# Nanobody replacements against an Amycolatopsis DUF2283 domain-containing protein

Target, the DUF2283 domain-containing protein: MNYPRVRWDRSANAASIDLGESSGPRRGLPVEDGDGNVVAVLRFSPEGELVEVELLEADVQLPKIFRD

Starting nanobody binder, numbered sequentially like the target: QVQLQESGGGLVQAGGSLRLSCAASGTIFNIDFMGWYRQAPGKERELVAGIILGDITKYADSVKGRFTISRDNAKNTVYLQMNSLKPEDTAVYYCAVGETAIVSPGDERSYWGQGTQVTVSS

The two are predicted to dock like this:
């Protein structure tokens, strides 16, 4: 598997930036915007490595160069 | 070793309602997403609704305000209440669970049900 890997589901308006494998259960950390909406989830391996950034508003969060 | 069983599909007239259920059984590890995908003939499978980290909901734009996803943790069951149904909602609906909201068929860390047909007549 080559990292980083961007996976994008345009119908869901969601994307994931995969950064690596996890050796066990991942732990999620929700990220809120200034209005309290959850707009991303950071996921960490048990050792604390960031293994995924999930974007929940991808149509505005990904630069337009990725959307073409 | 996770098995997902969908129920609640069927034929309904436009404007009607259906409630889908998906019961999970077996050994469930590290599941941060539970939700519903759908696939109409000749179209790509698409996310309909999901629950992330147990309480964060996400909906496709086409179903916002009409569909409601919910979860019963004690029963390991996720529900999709579908109101104001339209003919374009006709599809096979699949329950899916995984480690992230974007699950793909063939991802070894995701599990998918067999699907239930929803048909909305005009």
């Amino acid at each position: 598997m080559n990292y980083p890997r961007v996976r994008w589901d345009r119908s869901a308006n969601a994307a994931s930036i995969d950064l690596g494998e996890s050796s066990g259960p991942r732990r999620g950390l929700p990220v809120e915007d200034g209005d309290g909406n959850v707009v991303a989830v950071l996921r960490f391996s048990p050792e604390g490595e960031l293994v995924e950034v999930e974007l929940l508003e991808a149509d505005v969060q990904l630069p337009k160069i990725f959307r073409d | 070793q996770v098995q997902l069983q969908e129920s609640g599909g069927g034929l309904v007239q436009a404007g009607g309602s259906l409630r889908l259920s998906c019961a999970a059984s077996g050994t469930i590890f590290n599941i941060d997403f539970m939700g519903w995908y759908r696939q109409a003939p000749g179209k790509e499978r698409e996310l309909v609704a999901g629950i992330i980290l147990g309480d964060i909901t996400k909906y496709a734009d086409s179903v916002k305000g009409r569909f409601t996803i919910s979860r019963d943790n004690a029963k390991n069951t996720v529900y999709l209440q579908m109101n104001s149904l339209k003919p374009e909602d006709t599809a096979v609906y699949y329950c899916a669970v995984g480690e992230t909201a974007i699950v793909s068929p063939g991802d070894e860390r995701s599990y998918w049900g067999q699907g239930t047909q929803v048909t909305v007549s005009s």

All structures and binding effects described here are predicted by computation, and none is measured in a laboratory.

Step 1. Binder Asp32 in CDR1 forms a salt bridge with target Arg43. In CDR2, Ile52 rests on target Leu56, and Lys58 hydrogen-bonds to the target backbone at Ala12, Asn13 and Leu56. Ile102 in CDR3 covers target Ala14, Ala15 and Ser16 and bonds through its backbone to target Arg7. What do D32F, I52T, K58I and I102V do together?

Prediction: The set is damaging, so the starting sequence remains the working design. No reliable pose emerges. Losing the polar side chains at 32 and 58 may matter, but the replacements cannot be separated.

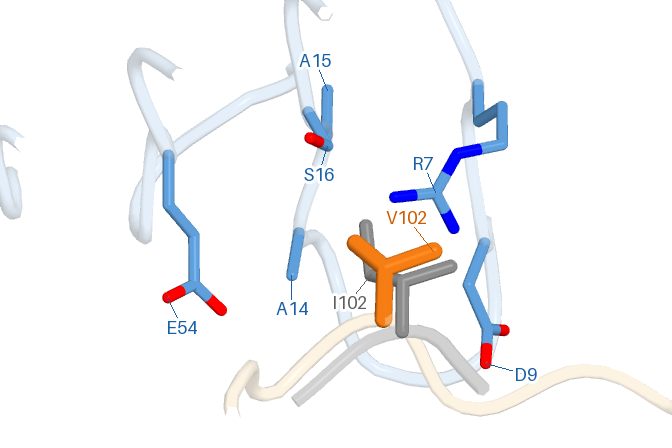
I102V near target Arg7, Ala14, Ala15 and Ser16, with the old side chain gray, the new one orange and target residues blue. Here and below, any dashes link polar atoms that lie close in one sampled model; the text follows the consensus of the predictions, so the two can differ.

Step 2. How does K58R alone fare, where the binder's lysine bonds to the target backbone?

Prediction: It is tolerated but not kept. Arginine preserves the bonds to target Ala12, Asn13 and Leu56 and also lies against Leu56. Either long, positive hydrogen-bond donor seems to suit this site.

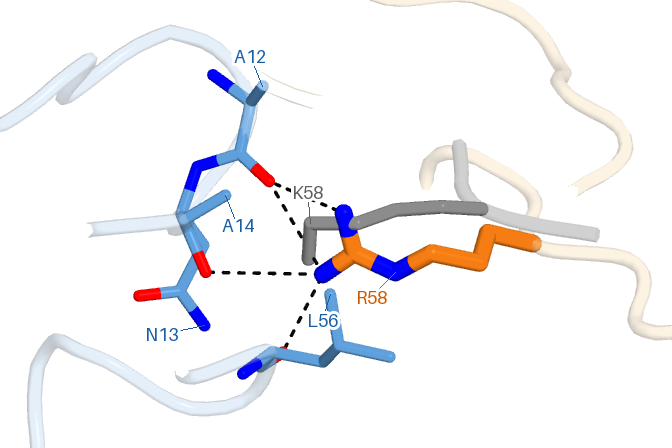
K58R beside target Ala12, Asn13 and Leu56.

Step 3. Binder Glu99 in CDR3 pairs with target Arg26, and its backbone bonds to target Arg26 and Arg43. What if E99A joins I52T, K58V and I102Y, at the sites from step 1?

Prediction: The combination is severely damaging and is dropped. With no dependable pose, the cause is uncertain, though valine cannot supply lysine's hydrogen bonds and tyrosine may crowd the target.

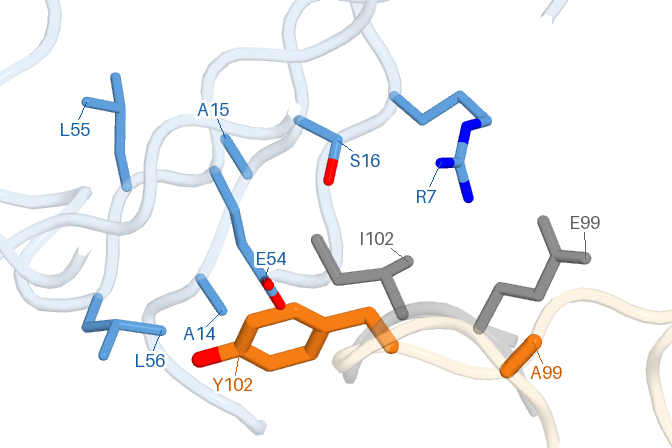
I102Y and E99A near target Arg7, Ala14 and Glu54, with the variant overlaid on the earlier pose.

Step 4. Binder Asn30 in CDR1 leans on target Pro25. What follows from N30K?

Prediction: Lysine is tolerated, and the working design stays unchanged. The new side chain makes no lasting target contact, while framework Leu47 gains a backbone bond to target Ser11. The Pro25 contact appears dispensable in this pose.

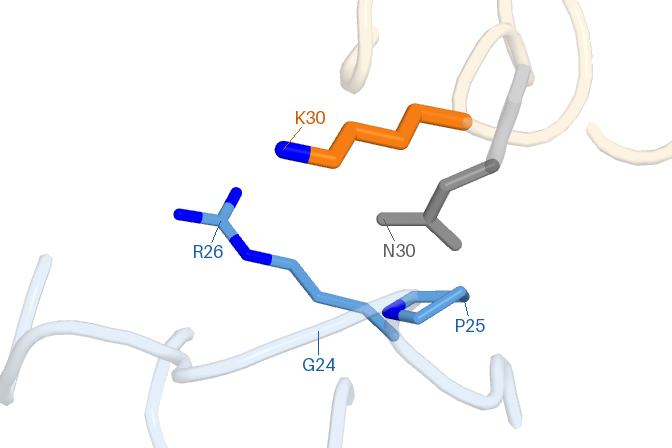
N30K near target Gly24, Pro25 and Arg26.

Step 5. Binder Asp32 pairs with target Arg43. What is the effect of D32W alone?

Prediction: Tryptophan is damaging and is discarded. The complex has no trustworthy pose, probably because a bulky neutral ring cannot replace a small acid's attraction to arginine.

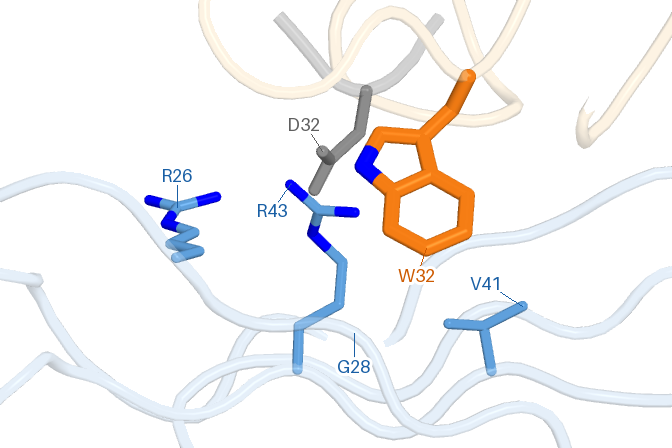
D32W near target Arg26, Val41 and Arg43.

Step 6. Binder Leu53 in CDR2 sits against target Gly28, Pro30 and Val41. How does L53P fare with N30D, D32M and K58Q, whose original residues meet target Pro25, Arg43 and the backbone near Ala12, respectively?

Prediction: Together they are damaging and are set aside. The pose is unresolved. The Arg43 salt bridge is again removed, and proline may distort CDR2, but neither can be singled out.

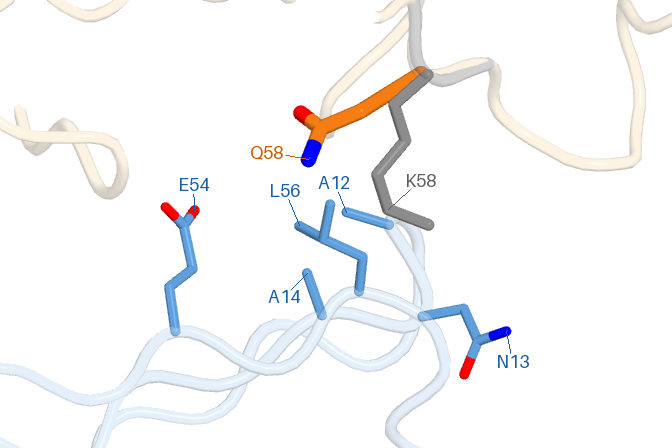
K58Q near target Ala12, Asn13 and Leu56, with the variant overlaid on the earlier pose.

Step 7. Binder Ile56 in CDR2 touches target Val38, and Thr100 in CDR3 hydrogen-bonds to target Glu52 and Glu54. What happens with I56S and T100L, plus N30D and I52P beside target Pro25 and Leu56?

Prediction: This group is damaging and is not kept. No pose is reliable enough to interpret, although leucine cannot bond to the glutamates and CDR2 gives up hydrophobic surface.

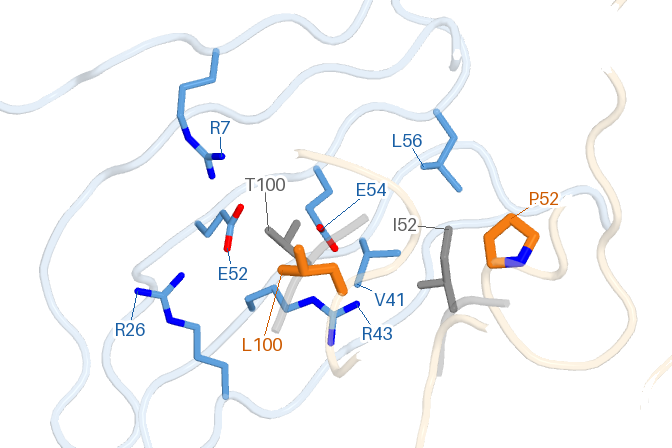
T100L and I52P near target Glu52, Glu54 and Leu56.

Step 8. Binder Ser104 in CDR3 has no persistent contact with the target. What does S104L do?

Prediction: Leucine is strongly advantageous and enters the working design. It settles against target Arg7, the pose shifts, and binder Ile102 gains contacts with target Glu54. Arginine's hydrocarbon stem offers a surface that leucine can plausibly cover and serine cannot reach.

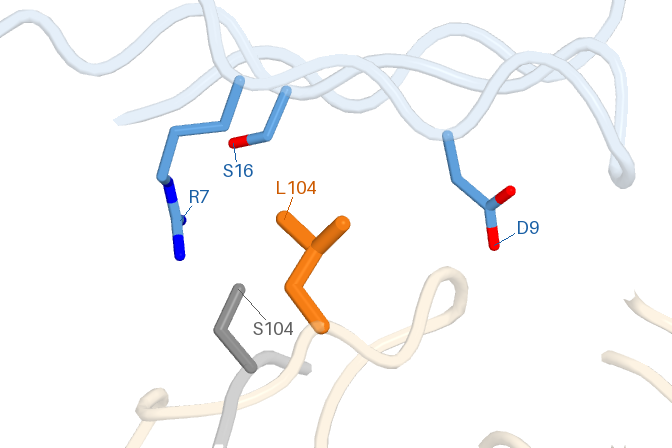
S104L near target Arg7, Asp9 and Ser16.

Step 9. In this pose, binder Glu99 only grazes target Arg43, Thr100 grazes target Arg43 and Glu54, and Val103 grazes target Asp9. Binder Ile102 meets target Ala14, Ala15 and Glu54. What comes of E99Y, T100N, I102V and V103T?

Prediction: The four are jointly advantageous and are carried forward. The pose shifts again. Tyr99 lies on target Arg26 and bonds to it through the backbone, while Asn100 hydrogen-bonds to target Ser16 and Glu52. Val102 covers target Arg7 and Ala14 through Ser16, with a backbone bond to Arg7, and Thr103 remains marginal. A ring against arginine and an amide among polar groups plausibly outweigh Leu104 leaving target Arg7, though no replacement earns individual credit.

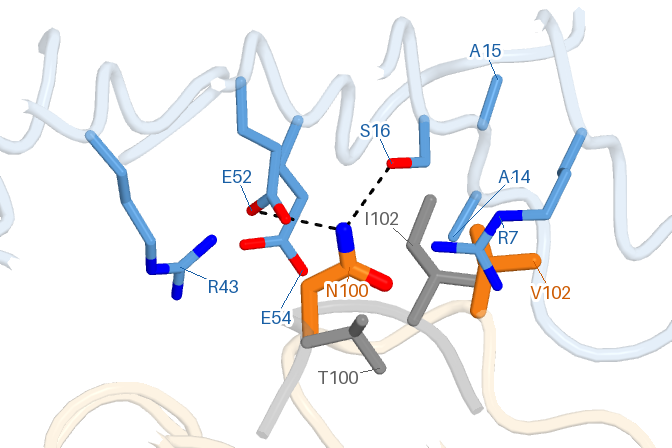
I102V and T100N near target Arg7, Ser16 and Glu52, with the old binder overlaid on the new pose.

Step 10. Binder Leu53 covers target Gly28, Pro30 and Val41, while Asp107 in CDR3 forms salt bridges with target Arg5 and Arg7. How do L53F and D107N fare?

Prediction: The pair is severely damaging and is dropped. Phe53 keeps target Pro30 and Val41 but loses Gly28. Asn107 manages just a hydrogen bond to target Arg7, and binder Val102 loses its hold on that arginine. The missing charge is a likely cause, though the ring may contribute.

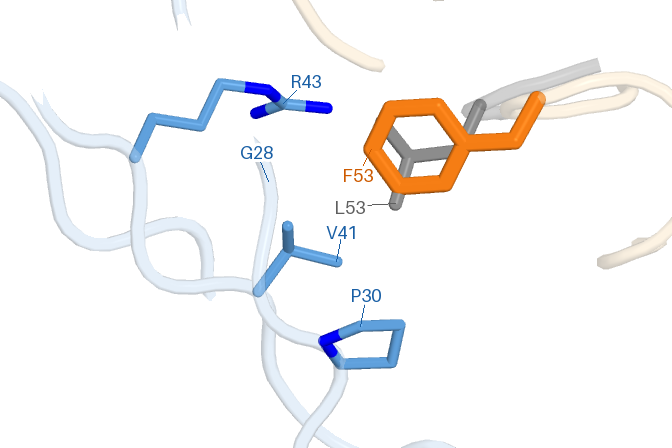
L53F beside target Gly28, Pro30 and Val41.

Step 11. Binder Phe29 in CDR1 rests on target Gly24 and Pro25, Ile56 on target Pro30 and Val38, and Tyr99 on target Arg26. Binder Asn100 bonds to target Ser16 and Glu52. What results from F29N, I56E, Y99Q and N100K?

Prediction: These replacements are very damaging and are not kept. In a shifted pose, Lys100 forms salt bridges with target Glu52 and Glu54 but sits near the like charge of target Arg7. The other three make little or no contact, and binder Asn30 loses its bonds to target Arg26. The new ion pairs apparently cannot make up for the lost packing.

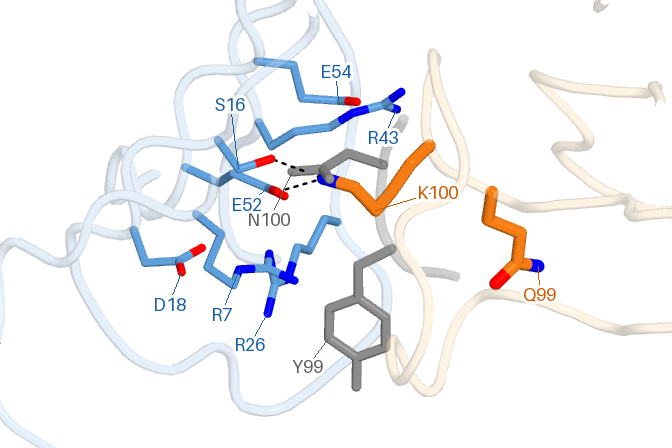
N100K and Y99Q near target Arg7, Arg26, Glu52 and Glu54.

Step 12. Binder Asp32 now pairs with target Arg26 and Arg43, and Asp107 with target Arg5 and Arg7. What if D32L and D107N accompany F29G, beside target Pro25, and N100D, beside target Glu52?

Prediction: The outcome is severely damaging, and the working design stands. No credible pose is found. Removing two arginine partners and a ring, while placing an acid near glutamates, offers several possible causes.

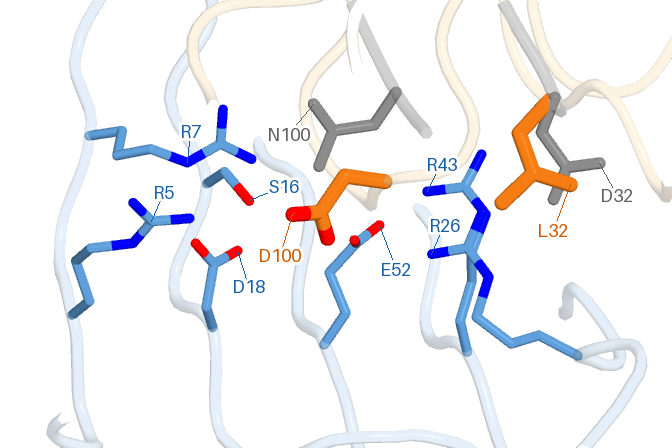
N100D and D32L near target Arg26, Arg43 and Glu52, with the variant overlaid on the earlier pose.

Step 13. Binder Arg109 in CDR3 bonds to target Tyr3 and pairs with target Asp18 and Glu21, close to target Arg5 and Arg7. Binder Ile56 covers target Pro30 and Val38. What do I56G and R109K do?

Prediction: They are damaging and are discarded. Gly56 loses contact, and Lys109 only brushes target Glu21. Arginine's broad tip may bridge partners that lysine cannot, but the lost isoleucine could also explain the result.

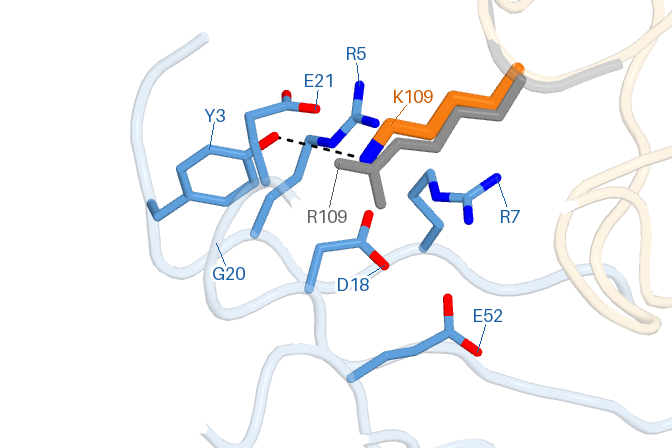
R109K near target Tyr3, Asp18 and Glu21.

Step 14. Binder Ile28 in CDR1 makes no lasting target contact, and Lys58 still bonds to the target backbone at Ala12, Asn13 and Leu56. How do I28T and K58R fare together?

Prediction: The pair is advantageous and joins the working design. Arg58 bonds to the backbone of target Ala12 and Leu56 and lies against Leu56, while Thr28 stays out of contact. Binder Tyr37 and Val102 gain contacts with target Asp9 as binder Arg45 loses one. K58R alone was neutral in an earlier background, so the source of the gain is unclear.

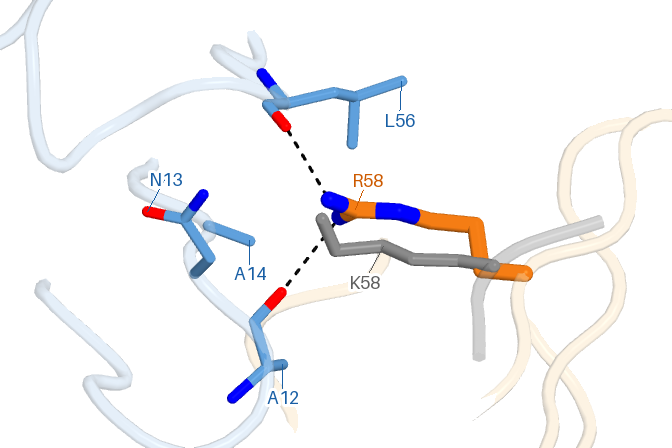
K58R beside target Ala12, Asn13 and Leu56.

Step 15. Binder Asp107 pairs with target Arg5 and Arg7. What follows from D107R alone?

Prediction: Reversing the charge is severely damaging, so aspartate stays. Arg107 finds no steady partner, and binder Val102 loses its backbone bond to target Arg7. This basic patch most likely needs an acid opposite it.

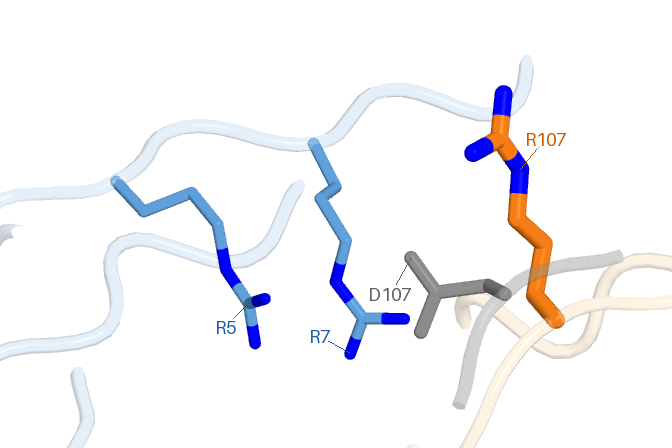
D107R near target Arg5 and Arg7.

Step 16. Binder Gly54 in CDR2 has no steady contact, Tyr99 lies on target Arg26, and Thr103 grazes target Asp9. Binder Glu108 in CDR3 touches target Met1 and pairs with target Arg5. What comes of G54R, Y99E, T103V and E108P?

Prediction: The set is damaging and is dropped. The pose shifts, and the new residues make little or no contact. Binder Phe29 and Asn30 also lose contacts with the target's Gly24–Arg26 loop, suggesting that Tyr99 may help hold that loop against CDR1.

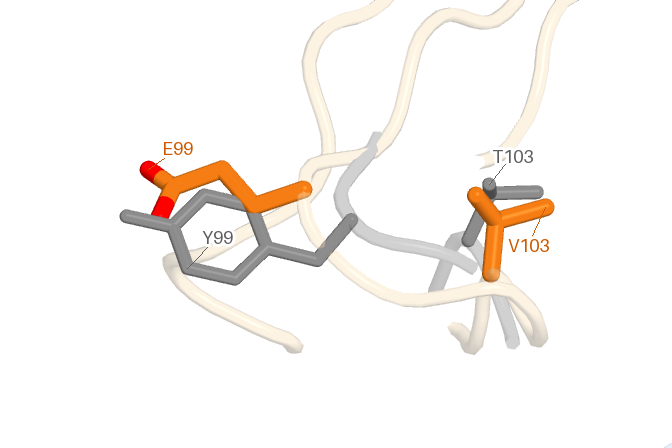
Y99E and T103V, with the old binder overlaid on the new pose and no target residue close enough to draw.

Step 17. Binder Ala101 in CDR3 bonds through its backbone to target Glu54. How does A101N fare with D32Y, L53V and Y99E, whose current residues engage target Arg26, Arg43 and the patch around Pro30?

Prediction: This combination is very damaging and is not kept. Tyr32 touches target Arg43 without a salt bridge, Val53 loses contact, and Glu99 merely skims the arginines. Asn101 rests on target Ala14 but lacks the Glu54 bond. Several losses probably add up.

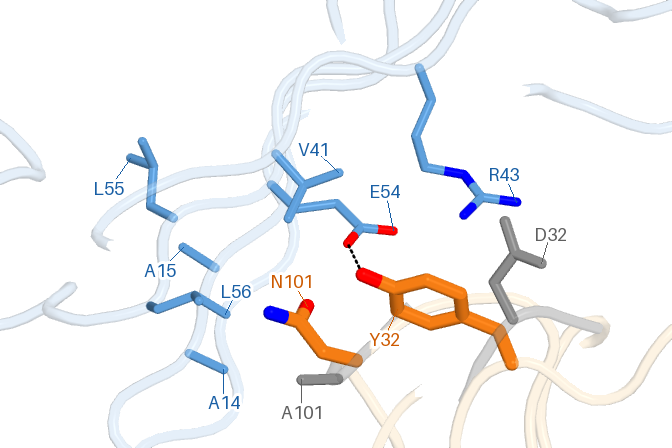
A101N and D32Y near target Ala14, Arg43 and Glu54.

Step 18. Binder Phe29 rests on target Gly24 and Pro25. What does the added hydroxyl of F29Y do?

Prediction: It is severely damaging, and phenylalanine stays. Tyr29 hardly reaches target Pro25, and binder Asn30 loses its bonds to target Arg26. The hydroxyl may not fit this snug contact, loosening the neighboring interactions too.

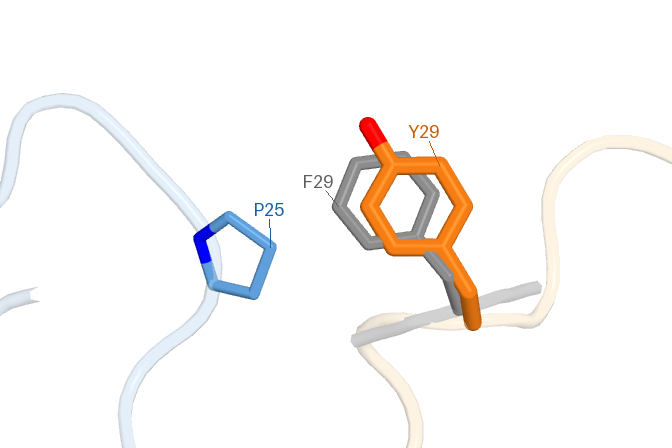
F29Y near target Pro25, with the old binder overlaid on the new pose.

Step 19. Binder Glu108 touches target Met1 and pairs with target Arg5. What is the effect of E108Q?

Prediction: Glutamine is tolerated but not adopted. It loses the salt bridge and only brushes target Met1. That bridge seems expendable, perhaps because binder Asp107 already partners target Arg5.

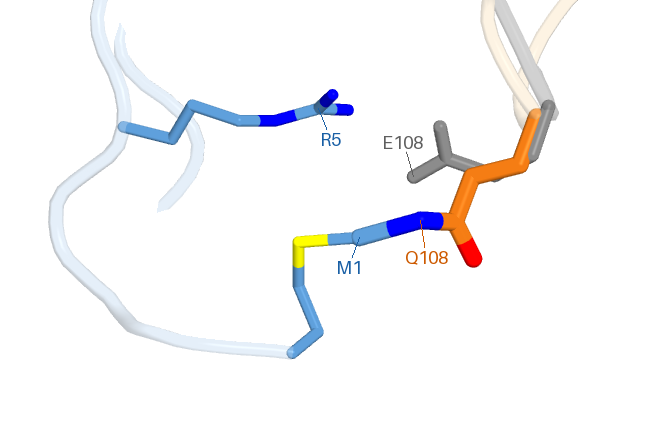
E108Q near target Met1 and Arg5.

The best design overall comes from step 14. It carries I28T, K58R, E99Y, T100N, I102V, V103T and S104L, and is predicted to be strongly advantageous over the start, with a confidently modelled interface.

Final sequence: QVQLQESGGGLVQAGGSLRLSCAASGTTFNIDFMGWYRQAPGKERELVAGIILGDITRYADSVKGRFTISRDNAKNTVYLQMNSLKPEDTAVYYCAVGYNAVTLPGDERSYWGQGTQVTVSS

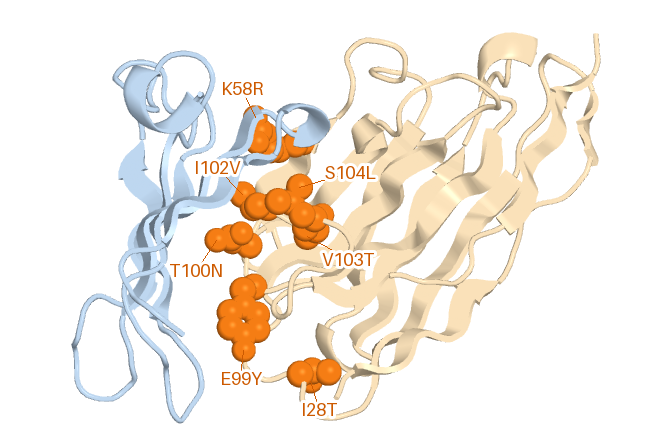
The whole final complex, with the target pale blue, the binder pale orange and side chains that differ from the start as orange spheres.

Against this target, the predictions favor aspartates at binder positions 32 and 107, facing target Arg26 and Arg43, and Arg5 and Arg7, respectively. They also favor Phe29 on target Gly24 and Pro25, and leucine at 104, which ends up against target Asp9. Position 58 suits a long, positive donor to the target backbone, while the charge at 108 appears optional.

Evidence from combined replacements supports aliphatic side chains at binder positions 52, 53 and 56, over target Leu56, Pro30, Val41 and Val38. It likewise supports Tyr99 on target Arg26, a neutral amide at 100 between target Ser16 and Glu52, compact residues at 101 and 102, and Arg109 reaching target Asp18 and Glu21. The predictions argue against a bulky neutral residue at 32, a positive charge at 107, a ring hydroxyl at 29, and trading established packing for new salt bridges.